# A nanobody interface with NifX

The target was the nitrogen fixation protein NifX from Paenibacillus.

Target sequence: MKIAFTSDDGLTVNAHFGQSLQFAIYKMTRSGAVELLEIRRIPTDSGQDEHGKIAARIAAVEDCALVFLMQIGASAAARVTRKKIMPVKVPGGSSIEGQLRRLQEMLRGTPPLWLAKIFNEEEALEEGEKQNGRAGR

Starting nanobody, numbered sequentially along its chain: EVQLVESGGGLVQPGRSLTLSCAASGFTISNYIMGWYRQAPGKQRELVAAIDDDPTDYADSVKGRFTISRDNAKNSIYLQMNSLRPEDTALYYCARIRILDIFNDIEVWGQGTQVTVSS

The predicted pose of the binder on its target:
């Protein structure tokens, strides 16, 4: 799964979702393997209203299953929810490494239903793609 | 016990208005982002409106017709529905919008109130 961290420093969750300058994008497998994929910087918001600023940030994380953030307003929360992206609120200054460790620990045990569903749905899509790729003969 | 109870649904003619109410118990609604959802027959449940300290999100299909509001003293949210159309016919739910606190992941939904718009 892809995980976005609302992080202006690339090290901590330190920004409001609607005001972030960038997102750190990680990949985590069901086994708990972790990789930093990229830093997605938000272009300078010239001439955009609040709706357009939120849309730019949603587009930056729309392929992610989770977005870690310090705070999120109702409009952004509603729009990420419609995209089936799950916002995760943590205290400002929480370390990205700490959050990744917590997720890894959940995966070692019996994962919460929401976390298991993310991986089960991702695996079902991958199996469907494999079946379509071969069965299409 | 955490509970949401919707009321105010009914049968109305097109172009009329309804106000839905949602009373919360067992938690303080001002600490959460609250929403109204609806589900029409054969369709997926959709988020209609969301509110926190400021009323701020509406589905495109209801903008300018529906207004969400909150009364912290009554621990309640409301949906004012004006200029109702047959396509607004649905079961309407009150809910907390899901934001994971890593340690406190509880879905909270009401049982729903039916709104039917027909001649």

Every structure and outcome here reflects a computed view of the interface, not a laboratory measurement.

## The CDR loops and the target's helices

The first variant was A50->L/F103->W. In the binder, A50 of CDR2 grazed target A74 and A78, while F103 of CDR3 rested against target R102. Placed in the starting design, the pair shifted predicted binding very unfavorably. No reliable bound arrangement emerged. Either larger side chain may have crowded the interface.

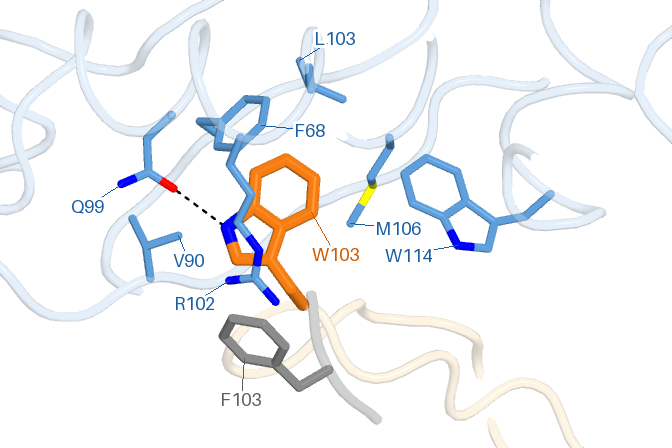
F103->W, with the old side chain in gray, the new in orange, and target residues including F68, R102 and M106 in blue. These views use one predicted model apiece and draw its polar contacts as dashes; a bond that most other predictions lack is treated as absent in the text.

L100->V/D105->L altered CDR3. L100 lay against target M86, V88 and W114 and made backbone hydrogen bonds with target P87 and K89, while D105 hydrogen-bonded to W114. With both replacements, binding was expected to decrease relative to the starting design. The binder could not be placed with confidence, and either valine's shorter reach or the loss of the acid could have been responsible.

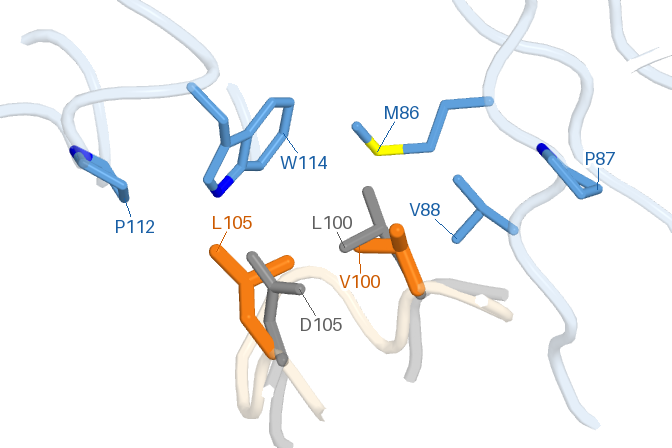
L100->V/D105->L beside target M86, P87, V88, P112 and W114.

F103->D put an acid in place of the ring that rested on target R102. It probably left the binder holding the target more tightly, and this variant became the working design. D103 formed a salt bridge with R102, suggesting that this helical arginine was better served by an opposite charge. In CDR2, T56 gained contacts with target A74 and S75, while D52 and D57 lost their hydrogen bonds to those residues.

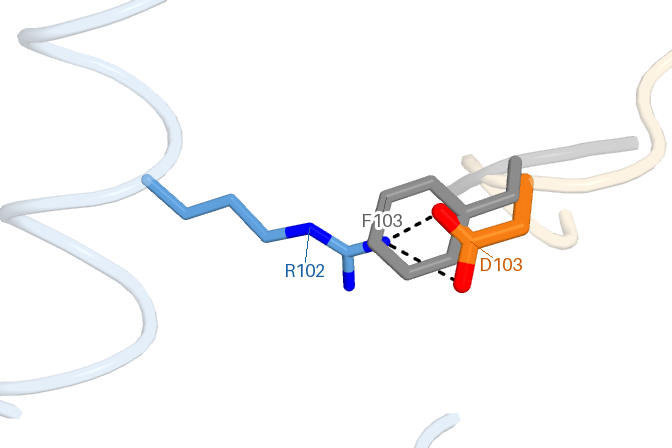
F103->D beside target R102.

I106->V shortened a CDR3 residue that had no lasting contact with the target. In simulations of the complex, the variant bound far less favorably than the working design. It had no dependable bound structure, and the contacts did not explain so large an effect.

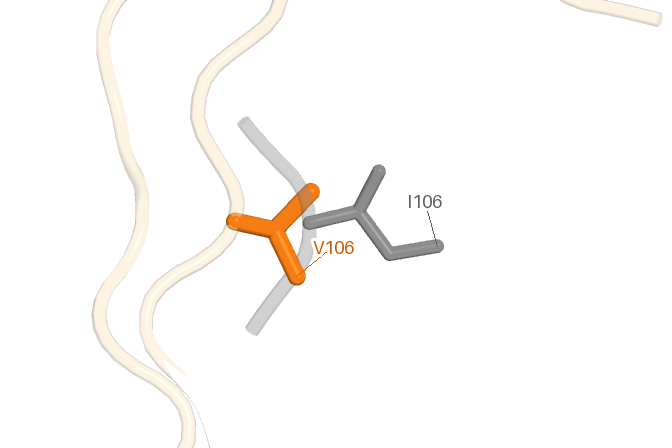
I106->V, with the variant laid onto the earlier design's pose and no target residue near enough to draw.

## The CDR2 loop and the target's strand edge

P55->G replaced a CDR2 proline that made no steady contact with the target. Set against the working design, the variant was predicted to bind tighter, and it was carried forward. G55 only brushed target A74, but binder D52 regained its hydrogen bond to the A74 backbone. Binder I33 reached target G73 and binder L47 reached target T81, while T56 gave up its contacts. A more flexible backbone may have let CDR2 settle against the start of the helix.

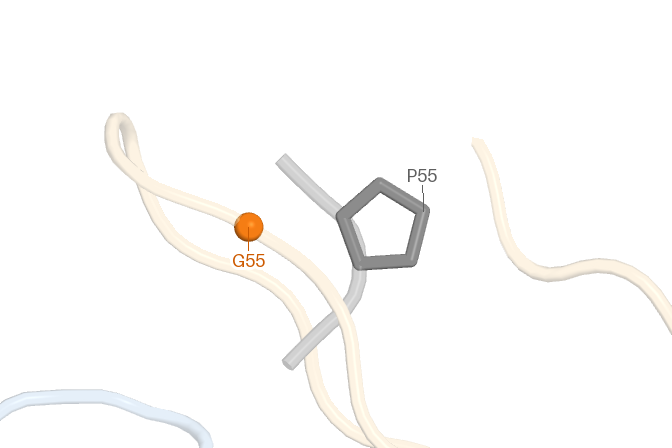
P55->G, with the old binder laid onto the new pose and no target residue near enough to draw.

R98->Y changed a CDR3 arginine that lightly touched target M86, P87 and W114. In the working design, it shifted computed binding unfavorably. The tyrosine packed against M86, but the binder's framework residue Q44 lost a hydrogen bond to target K84. Closer packing apparently did not make up for arginine's charge or flexibility.

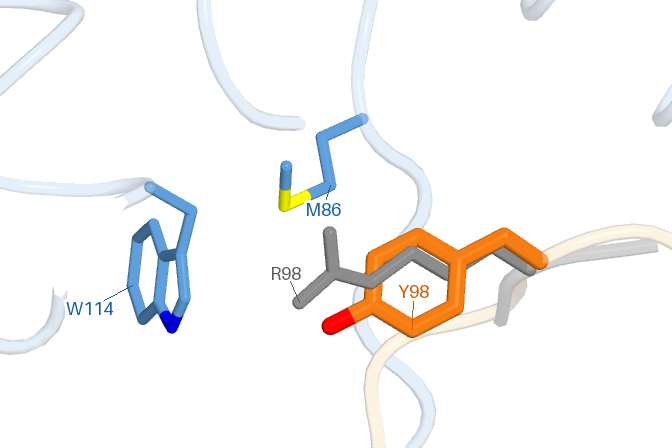
R98->Y beside target M86 and W114.

I99->V trimmed the next CDR3 residue, which sat against target I72, P87 and K89. Binding was expected to stay about level with the working design, which kept I99. Valine held I72 and P87 but not K89, and the bond from binder Q44 to target K84 was lost. Binder I33 gained contact with I72, perhaps in compensation.

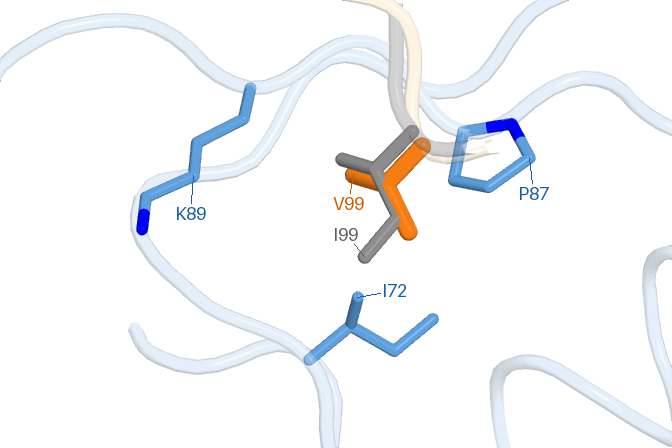
I99->V beside target I72, P87 and K89.

## CDR2 beside target R82

D57->L removed a CDR2 acid that hydrogen-bonded to target S75, lay against S75 and A78, and formed a salt bridge with target R82. The replacement probably left the binder holding far less tightly. No trustworthy complex was obtained. Leucine is similar in size but can make neither polar interaction, which likely accounted for the loss.

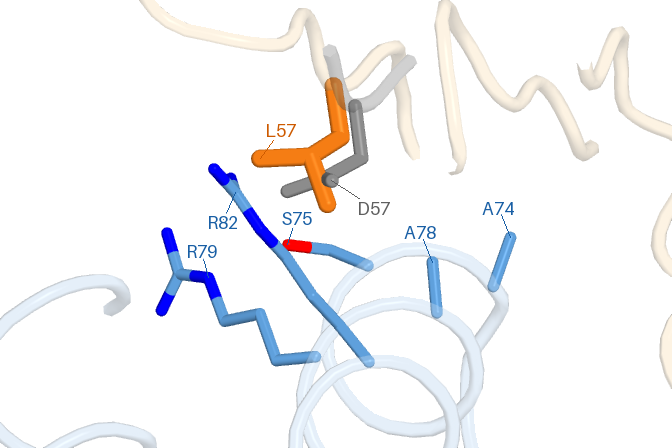
D57->L beside target A74, S75, A78, R79 and R82.

D57->S/D103->S removed the binder's acids that paired with target R82 and R102. In simulations, the variant bound far less favorably than the working design, and its placement was uncertain. Serine can hydrogen-bond but carries no charge, so polarity alone seemed insufficient, although the two replacements could not be judged separately.

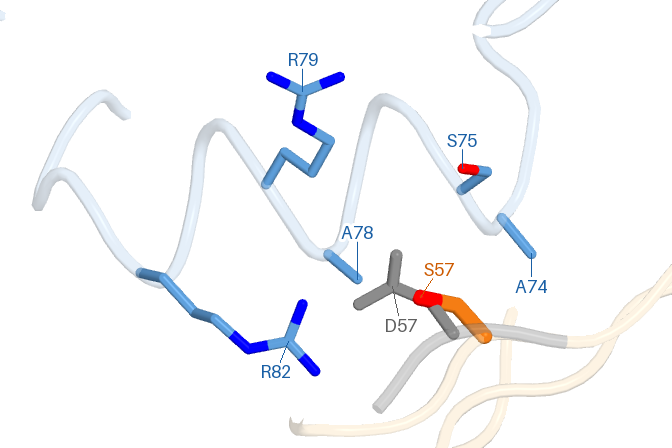
D57->S beside target A74, S75, A78, R79 and R82.

Y58->S removed a CDR2 ring that only skimmed target R82. The variant and the working design were predicted to bind about the same, and Y58 stayed. Serine made a similarly faint contact, suggesting that the ring contributed little.

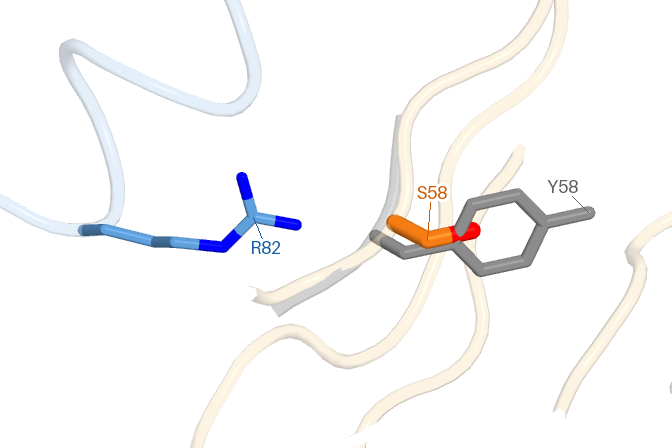
Y58->S beside target R82.

## The packing surfaces of CDR3 and CDR1

I102->L/I106->K changed two CDR3 isoleucines. Binder I102 lay against target F68, V88, R102 and M106, whereas I106 had no steady partner. Placed in the working design, the pair shifted predicted binding favorably, and both replacements were kept. Binder L102 retained those contacts and added target L103 and W114, while K106 stayed clear of the target. Leucine's branching may have suited this largely nonpolar patch, but an indirect contribution from the lysine could not be excluded.

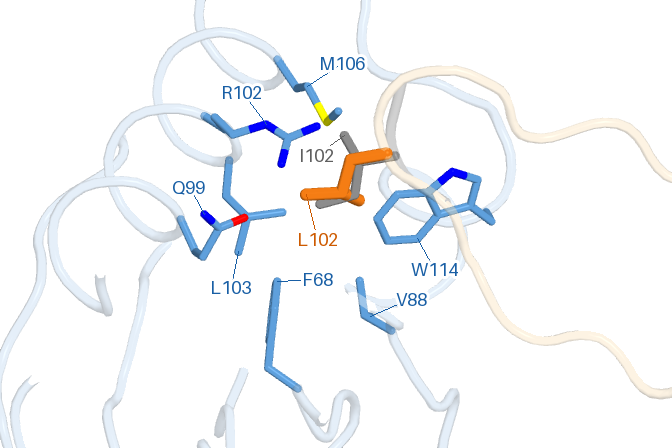
I102->L among target residues including F68, V88, R102, L103, M106 and W114.

R98->L replaced the binder arginine, which now packed against target M86. Binding was expected to fall steeply relative to the working design. Leucine touched M86 as well, so the contacts offered no explanation. Together with the tyrosine variant, this suggested that arginine supplied something beyond packing, perhaps charge or support for the loop.

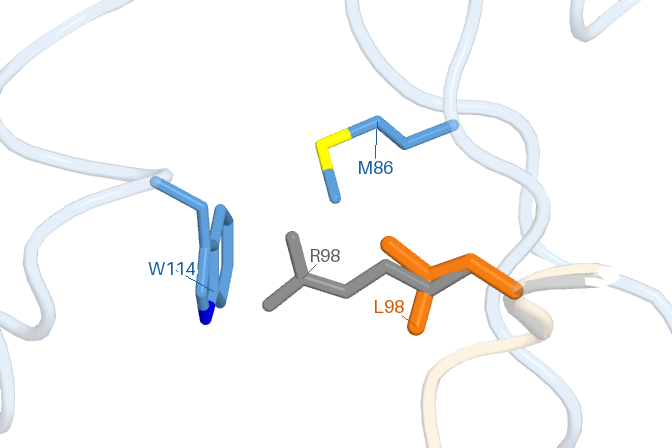
R98->L beside target M86 and W114.

I99->F enlarged the binder residue lying on target I72, P87 and K89. It probably left the binder attached far less tightly. The ring kept these contacts and reached target A77, but binder L100 lost its backbone hydrogen bond with K89. Since the smaller valine had been tolerated, the added bulk may have pried CDR3 from the target strand.

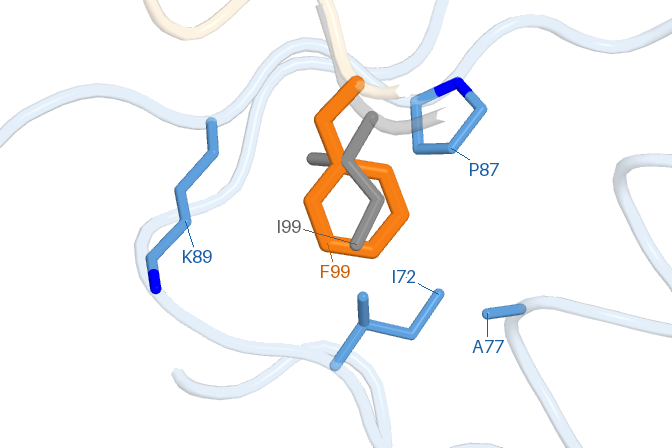
I99->F beside target I72, A77, P87 and K89.

I33->F enlarged the CDR1 residue covering target I72, G73 and A74. In the modelled complex, the variant bound far less favorably than the working design. F33 added target A77 and binder A59 met target R82, but binder I99 lost target K89 and binder L102 lost target L103. The ring may have acted as a wedge, gaining local contact at the expense of CDR3.

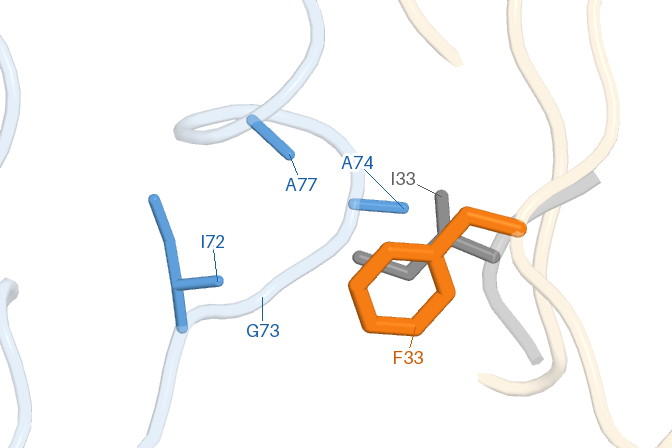
I33->F beside target I72, G73, A74 and A77.

## Around target W114 and A74

D105->A removed a CDR3 acid that by now only grazed target W114. Compared with the working design, the variant was predicted to bind more weakly. Alanine grazed W114 too, so direct contact did not account for the difference. The charge may have mattered at longer range.

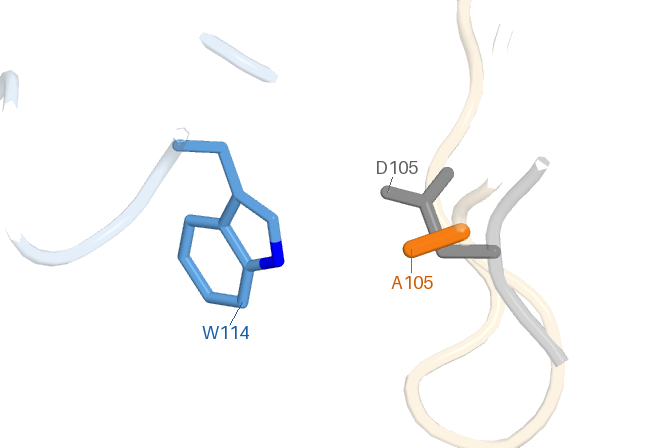
D105->A beside target W114.

L102->N/D105->E put a polar side chain at the binder position facing the patch around target F68, V88 and M106, and lengthened the acid near target W114. The pair left computed binding about where it was and was not adopted. N102 traded leucine's packing for a hydrogen bond to target R102, binder D103 lost its salt bridge, and E105 had no steady contact. The level outcome was hard to explain from these contacts, and one replacement may have offset the other.

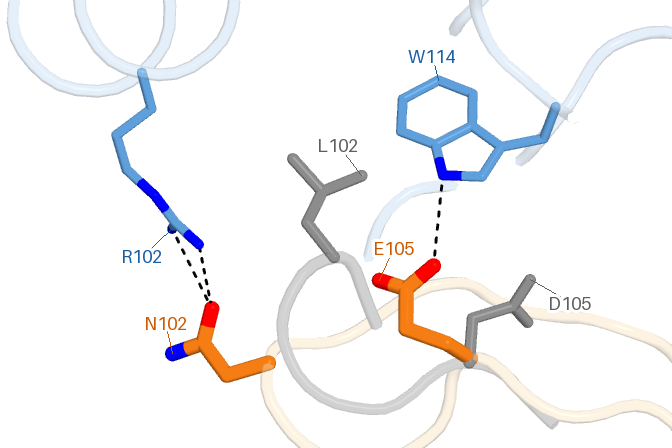
L102->N/D105->E beside target R102 and W114, with the old binder laid onto the new pose.

A50->L/G55->Q enlarged two small CDR2 residues. Both lightly touched target A74, and A50 also brushed target A78. Binding was expected to decrease sharply relative to the working design. L50 pressed on A78 and Q55 skimmed target G73 to S75, but binder D52 and D57 lost their hydrogen bonds and binder I33 lost G73. Bulk at either position may have displaced CDR2 from the helix. A50->L had fared poorly before, but was never tested alone.

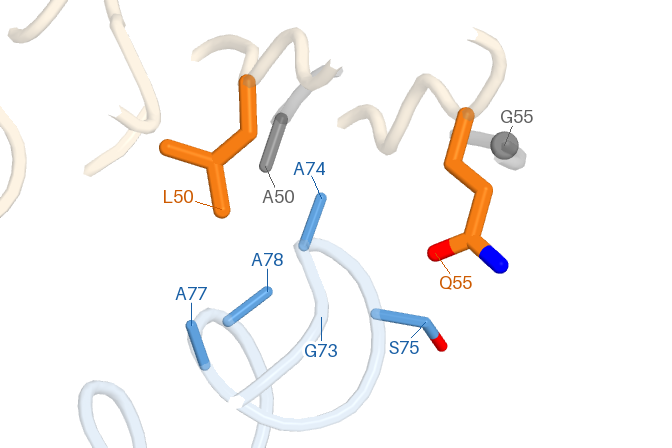
A50->L/G55->Q beside target G73, A74, S75, A77 and A78.

L100->Y replaced the binder leucine that rested on target M86, V88 and W114 and paired its backbone with target P87 and K89. It probably left the binder holding far less tightly. Tyrosine preserved all of those contacts, but binder L102 lost touch with W114. The larger, more polar ring may have disturbed the packing that the two leucines shared.

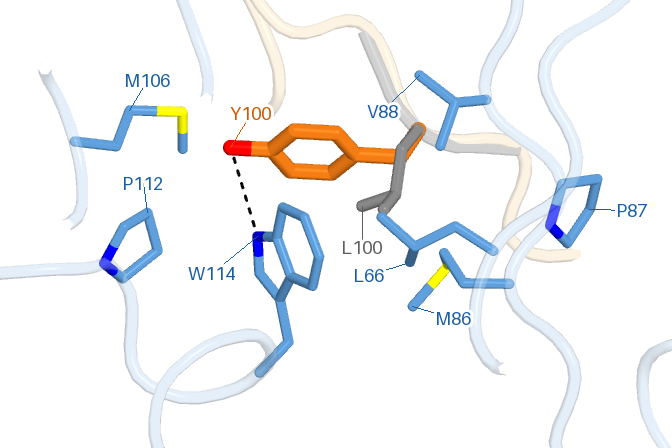
L100->Y among target residues including M86, P87, V88 and W114.

## What the NifX surface favors

The best design carried P55->G/I102->L/F103->D/I106->K. Its interface was modelled with confidence, and it was predicted to bind far better than the start.

Final sequence: EVQLVESGGGLVQPGRSLTLSCAASGFTISNYIMGWYRQAPGKQRELVAAIDDDGTDYADSVKGRFTISRDNAKNSIYLQMNSLRPEDTALYYCARIRILDLDNDKEVWGQGTQVTVSS

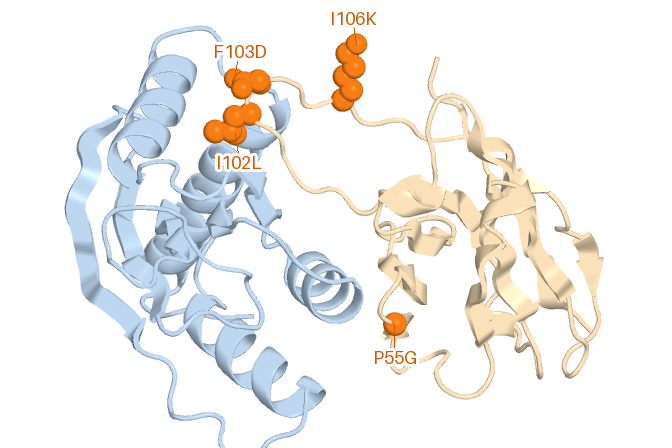
The whole final complex, with the target in pale blue, the binder in pale orange, and side chains that differ from the start as orange spheres.

The predictions favored a CDR3 that paired its backbone with the target strand at P87 and K89 and covered the nearby surface with medium-sized aliphatic side chains: isoleucine or valine at 99 and leucine at 100. Leucine at 102 extended that surface, although it was introduced together with K106, and asparagine was tolerated alongside E105. Binder I33 and framework L47 covered the target's loop and helix from I72 to R82.

Among polar contacts, the predictions favored acids at binder 57 and 103, facing target R82 and R102, and glycine at 55, with binder D52 bonded to the backbone of target A74. Binder R98 and an acid at 105 were worth keeping despite their modest contacts, whereas the ring at 58 was dispensable.

They disfavored aromatic rings at binder 33, 98, 99 and 100, loss of the charge at 57, combined bulk at 50 and 55, and valine at 106. A larger side chain often touched more of NifX while its neighbors lost hydrogen bonds or packing, and predicted binding fell.